Tuning a minibinder against a RelE/ParE family toxin

The target, a type II toxin-antitoxin system toxin from the Patescibacteria group (possibly one domain of it): MVYKFVLTKQAATDLRSLEKETVKRILKKLIWFEKQSEPLHYAKRLREPAAGDVRFRIGDYRAIALINHKQKRIEIVQIGHRREIYL

The 65-residue starting binder: MSEERELYRKLRRAFRYRTGDWVSVPVLLKFIDGDGDDDIDDDAFDFVMNLIDDIFDERERRRRE

Structure prediction before any mutation:
């Protein structure tokens, strides 16, 4: 079963605030997760209230995602530095 | 210039077939990283990232029509 990683507008906006090399590292890691047989193995479930269903770790950054099981998409809704996300 | 216009056309084509208000991660990386040998420069990077906002705005406008 293959989930596709996609970015929402907010996640793309979050990336605009980052330097090119950081954006490349984040995107490459997201693709690495996408290529795994079980991408959600690398995610931690978020409890309510939260901006998403799960959280991925990418170095010092976190990607918050909603899981769309019907469309088989992992929808990245927020990307930020770990200090900005742990609230 | 002509390089930026070509990048704009390629970006819009690549994202036209994506669902809804989403952008494919592999497609975005392809434009930012090239084929791994050819990084876009900082001005082109800013251009690509700004185009994503325009693409989202256009999709939202079309959905309301």
């Amino acid at each position: 079963m293959v989930y596709k990683f996609v970015l929402t507008k907010q996640a793309a906006t979050d990336l605009r605030s980052l330097e090119k090399e950081t954006v490349k590292r984040i995107l490459k890691k997201l693709i690495w997760f996408e290529k795994q047989s079980e991408p959600l193995h690398y995610a931690k479930r978020l409890r309510e209230p939260a901006a998403g269903d799960v959280r991925f770790r990418i170095g010092d950054y976190r990607a918050i995602a909603l899981i769309n099981h019907k469309q088989k998409r992992i929808e990245i809704v927020q990307i930020g530095h770990r200090r900005e996300i742990y609230l | 210039m002509s390089e930026e216009r070509e990048l704009y056309r390629k970006l819009r084509r690549a994202f036209r077939y994506r669902t809804g208000d989403w952008v494919s991660v592999p497609v975005l990386l392809k434009f930012i990283d090239g084929d791994g040998d050819d990084d876009i420069d900082d001005d082109a990077f800013d251009f690509v990232m700004n185009l994503i906002d325009d693409i989202f705005d256009e999709r939202e406008r079309r959905r309301r029509e």

The site spans the target's K4–L7 strand, neighboring R73, and helical stretches at K9–R16 and K20–K35, with many basic side chains around a hydrophobic patch. At the start, the binder's 22–25 segment follows that strand, helix 2 covers target K24–I31, and helix 3 runs past target K20, R16 and K9. All structures and binding outcomes here are computer predictions, not measurements. Each mutant is built on and compared with the reference, the best design up to that point.

1. Taken on its own, S24A is predicted to disfavor binding. Binder S24, in the loop before helix 2, only grazes target F5 and V6, and the mutant cannot be placed reliably. So light a contact doesn't explain the loss; the hydroxyl may help shape the loop.

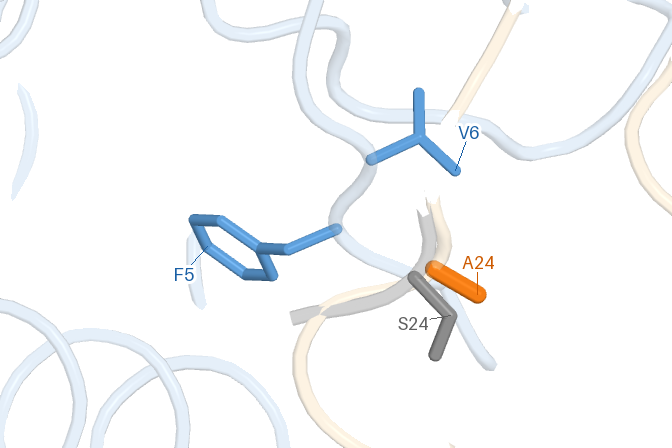
S24A beside target F5 and V6, with the old side chain gray, the new one orange and target residues blue. Here and below, any dashes link polar atoms that lie close in one sampled model; some don't hold up in repeat predictions, and the text doesn't count them.

2. With L29F+D33I+I52K in place, the binder is expected to bind worse. In helix 2, L29 lies against target K24, L27, K28 and I31, while D33 pairs with both lysines; I52 in helix 3 skims target A12. No dependable complex emerges. Crowding, lost charge pairing or a new lysine near a basic surface could each be responsible.

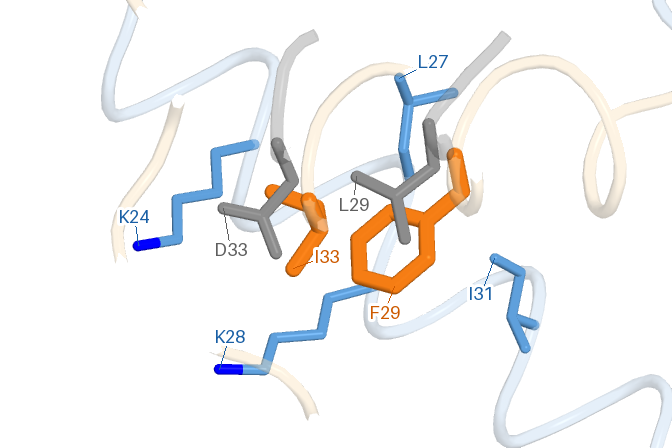
L29F and D33I with target K24, L27, K28 and I31.

3. R18N+V23I+D46T is predicted to bind more strongly and becomes the reference. Binder I23 keeps the valine's backbone hydrogen bond and packing with target L7. Positions 18 (loop) and 46 (helix 3) make no lasting target contact before or after. Isoleucine, also beta-branched, suits strand-like pairing, but the contacts neither explain the gain nor single out a replacement.

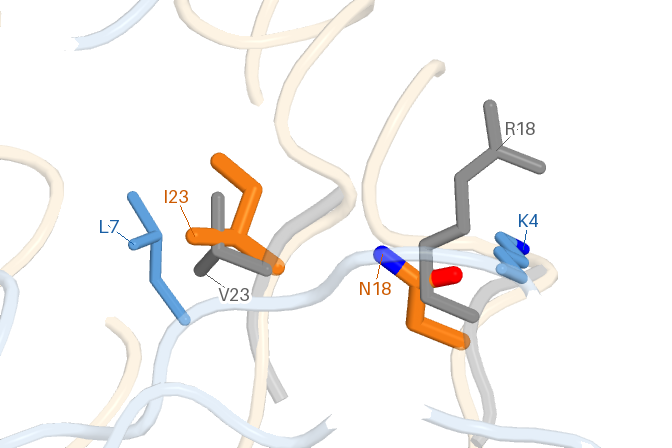
V23I and R18N with target K4 and L7.

4. For I32V+F56I+D57V, the computed verdict is detrimental. In the reference, I32 in helix 2 rests on target K24, while F56 and D57 in helix 3 meet target K9 through packing and a salt bridge. The mutant has no trustworthy binding mode. It loses a charge partner and adds beta-branched residues to helix 3, either of which might hurt.

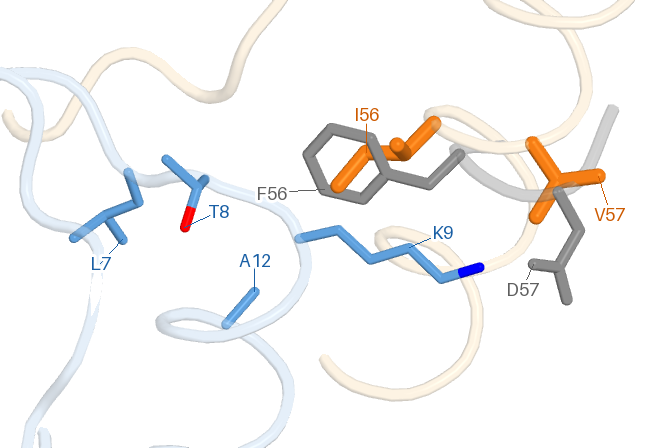
F56I and D57V with target L7, T8, K9 and A12.

5. By itself, D53A appears to favor binding in the model, and it is kept. This helix 3 aspartate forms a salt bridge with target R16, which alanine only brushes. Perhaps the bridge doesn't repay the cost of stripping water from a carboxylate, and alanine is also the better helix former.

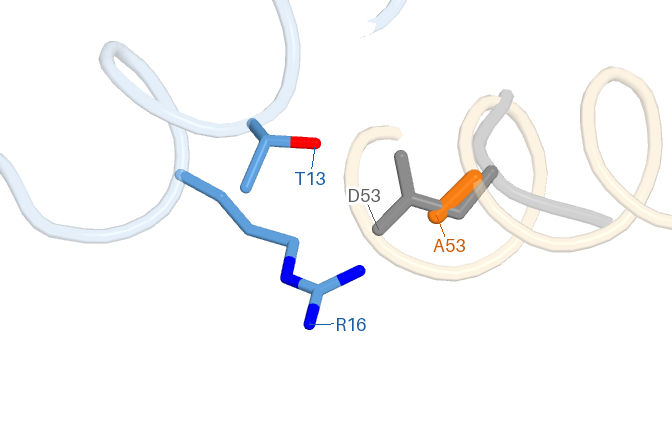
D53A with target T13 and R16.

6. With I23H+D33N+F45W, predicted binding is far worse. The replacements put a polar ring against target L7, neutralize a partner of target K24, and enlarge the helix 3 phenylalanine that sits on target K20 and V23. The model finds no convincing placement, and the blame can't be divided.

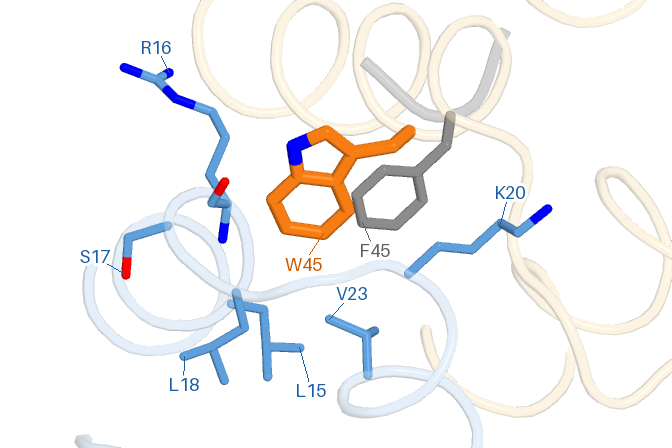
F45W, laid onto the earlier design's pose, with target L15, R16, S17, L18, K20 and V23.

7. P26R is predicted to bind about as strongly as the reference, which stays. Proline, early in helix 2, packs on target I31; arginine instead forms a salt bridge with target E34, close to the like charge of K35. Binder D33 gains contact with target K28, but binder L29 loses target K24 and I31. The gains and losses seem to cancel.

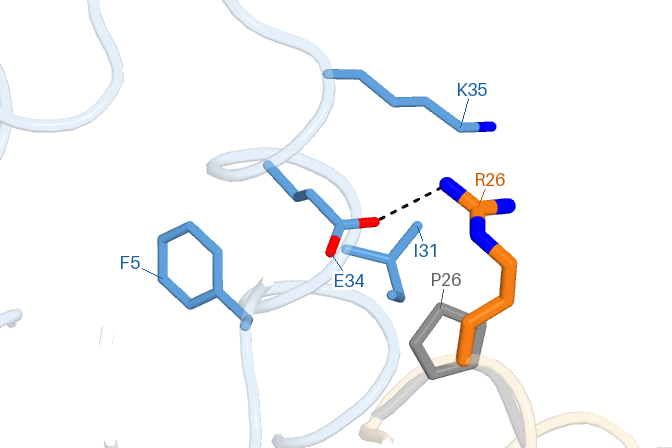
P26R with target F5, I31, E34 and K35.

8. F56W comes out as detrimental in the prediction. The helix 3 phenylalanine lies on target T8 and K9, whereas tryptophan shifts to K9 and A12. The larger ring probably fits this spot less well.

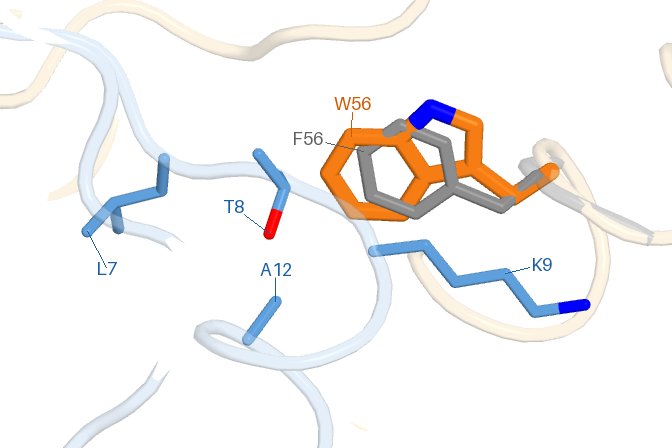
F56W with target L7, T8, K9 and A12.

9. Taken together, K30S+I32F+N50D appears to disfavor binding in the model. Position 30 in helix 2 has no stable target contact either way. Binder F32 leaves target K20 and K24 for L27, and D50 in helix 3 turns a faint contact with target R16 into a salt bridge. Binder L29 and D33 lose target K24, and binder D39 loses its bridge to target K20. That disruption may outweigh the new pair.

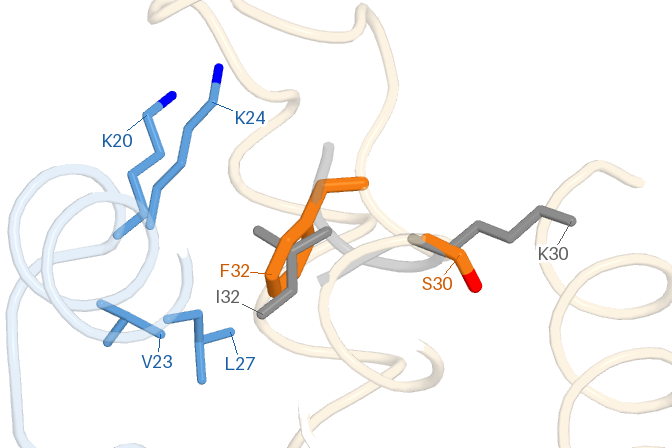
I32F and K30S with target K20, V23, K24 and L27.

10. With V25I+L29M+F56M, the binder is expected to bind worse. All three new side chains touch the same target residues as the old ones, but position 25, at the start of helix 2, loses its backbone hydrogen bond to target F5. Binder I23 also stops packing on target L7, and binder P26 on target I31. Extra bulk at 25 may pry the strand pairing apart, though the methionines could contribute.

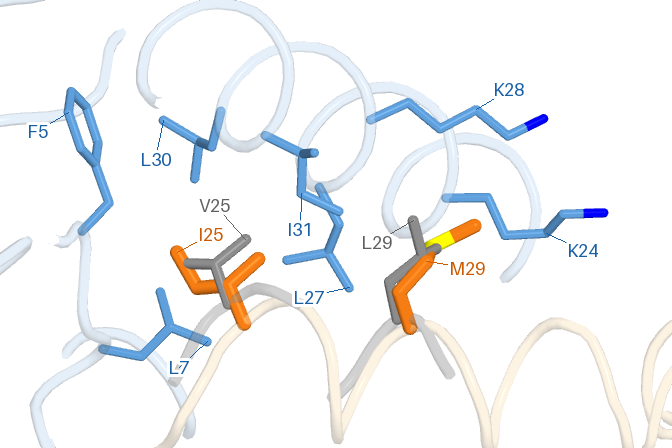
V25I and L29M with target F5, L7, K24, L27, K28, L30 and I31.

11. D33E is predicted to bind more strongly and is carried forward. The aspartate's salt bridge to target K24 gives way to a glancing contact with target K28, and binder D39 loses its bridge to target K20. The contacts don't account for the improvement. Glutamate may simply suit helix 2 better while keeping negative charge near the lysines.

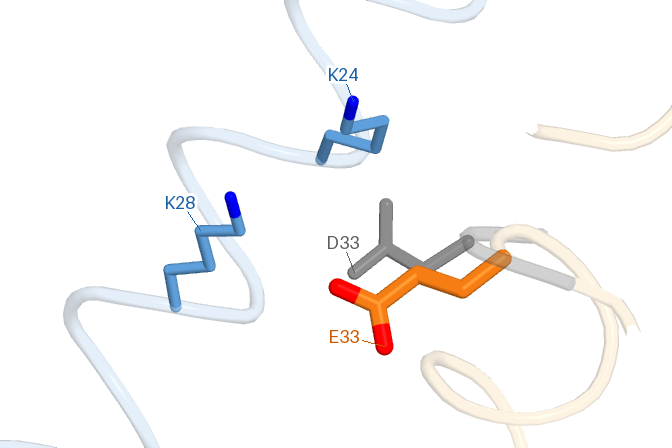
D33E with target K24 and K28.

12. For P26R, now on the E33 background, the computed verdict is beneficial, and it joins the reference. Arginine again bridges to target E34 near K35, but this time it also packs on target I31 and E34. Binder L29 keeps its contacts, although binder I32 loses target K24. Adding the charge pair without giving up I31 plausibly explains the difference from mutant 7.

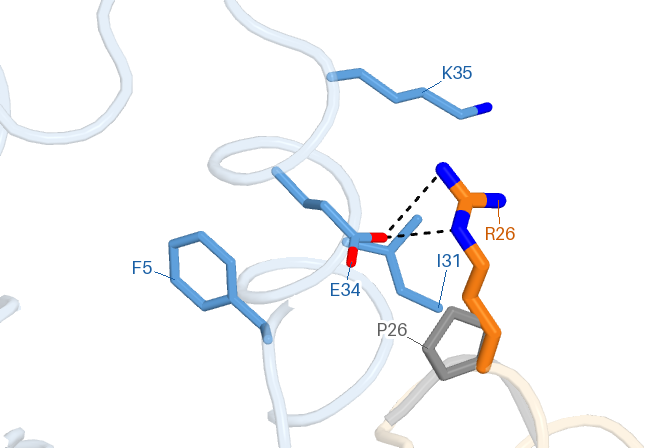
P26R with target F5, I31, E34 and K35.

13. As a set, V25A+D41S+A53L appears to favor binding in the model and becomes the reference. Binder A25 keeps the backbone bond to target F5, with its packing reduced to target L30. Loop position 41 just grazes target K20 before and after. Binder L53 extends from target R16 onto A12 and T13. Binder S24, I32 and M49 pick up target K4, K24 and A12 respectively, while binder F56 loses target T8. Closer seating of the strand and fuller packing by helix 3 are both possible causes.

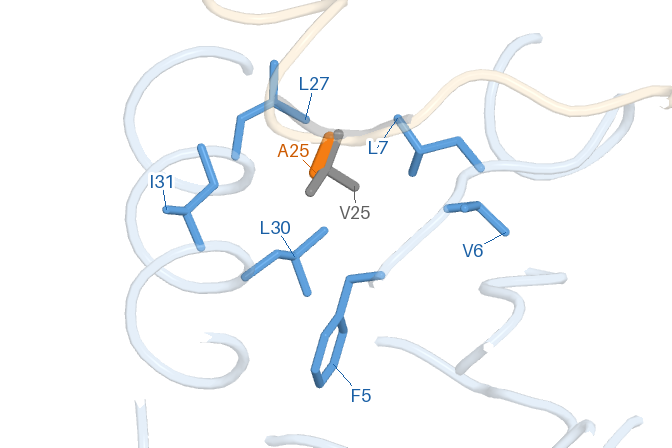
V25A with target F5, V6, L7, L27, L30 and I31.

14. With L29R+F45Y+M49Q, expected binding is far worse. Binder L29 covers the target's K24–I31 stretch, F45 sits on target K20 and V23, and M49 on target A12 and R16. Each becomes more polar, and the complex can no longer be modelled with confidence. Lost hydrophobic packing and an arginine facing lysines are likely, but unseparated, causes.

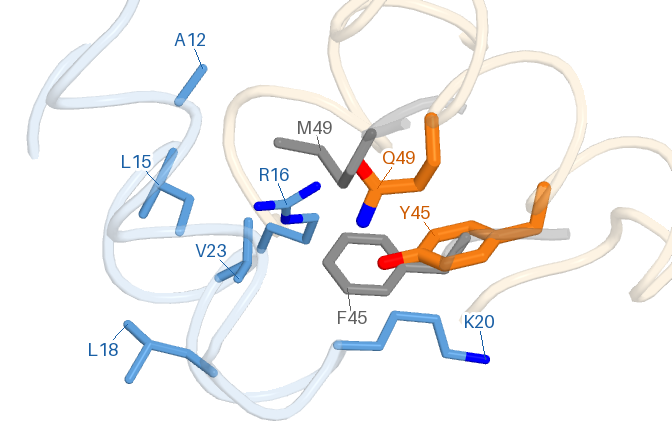
F45Y and M49Q, laid onto the earlier design's pose, with target A12, L15, R16, L18, K20 and V23.

15. D42Q is predicted to bind far more weakly than the reference. This helix 3 aspartate forms a salt bridge with target K20; glutamine instead hydrogen-bonds to the backbone of target L18 and K20 and touches E19. Binder I32 moves from target K20 toward V23 and L27, and binder E33 gains a bridge to target K28. Binder S24 and D39 lose their packing on target K4 and K24 respectively. The charge pair seems to hold the binder in register.

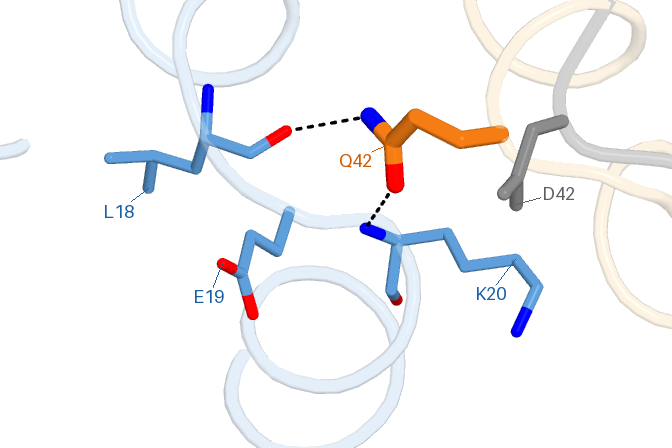
D42Q with target L18, E19 and K20.

16. For S24A on this reference, the computed verdict is strongly detrimental. Binder S24 now rests against target K4, and with alanine no reliable pose is found. As in mutant 1, a role for the hydroxyl in shaping the loop would fit, though the contacts don't establish it.

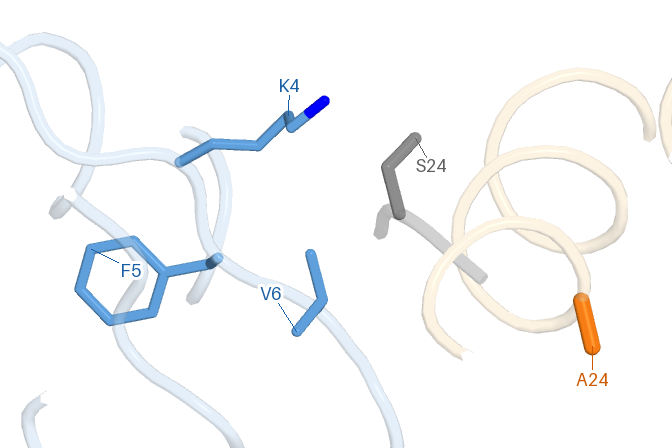
S24A, laid onto the earlier design's pose, with target K4, F5 and V6.

The best design is mutant 13, with a confidently modelled interface and far better predicted binding than the start. It carries R18N+V23I+V25A+P26R+D33E+D41S+D46T+D53L: MSEERELYRKLRRAFRYNTGDWISARVLLKFIEGDGDDDISDDAFTFVMNLILDIFDERERRRRE

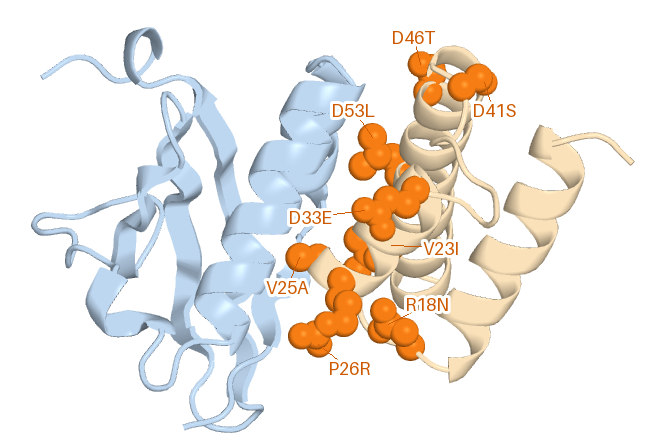
The whole final complex, with the target pale blue, the binder pale orange and side chains that differ from the start as orange spheres.

The predictions favor a binder that pairs backbone to backbone with target L7 and F5, using an aliphatic residue at 23, serine at 24 and a small side chain at 25, with W22 lying on target K4, V6 and R73. They favor hydrophobic L28, L29 and I32 along the target's K20–I31 helix, and F45, M49, L53 and F56 along helix 3, though most of this support comes from contacts and combined replacements.

Charge is favored selectively. Binder D42 against target K20 has the clearest support, glutamate beats aspartate at 33, and R26 reaching target E34 helps with E33 present. Binder D39 pairs with target K24, and D57 and E60 with target K9, but none is tested alone. At 53, a nonpolar residue does better than a salt bridge to target R16.

The predictions argue against alanine at 24, tryptophan at 56 and neutralizing 42 with glutamine. More tentatively, they argue against bulkier or more polar residues at 25, 29, 32, 45 and 49.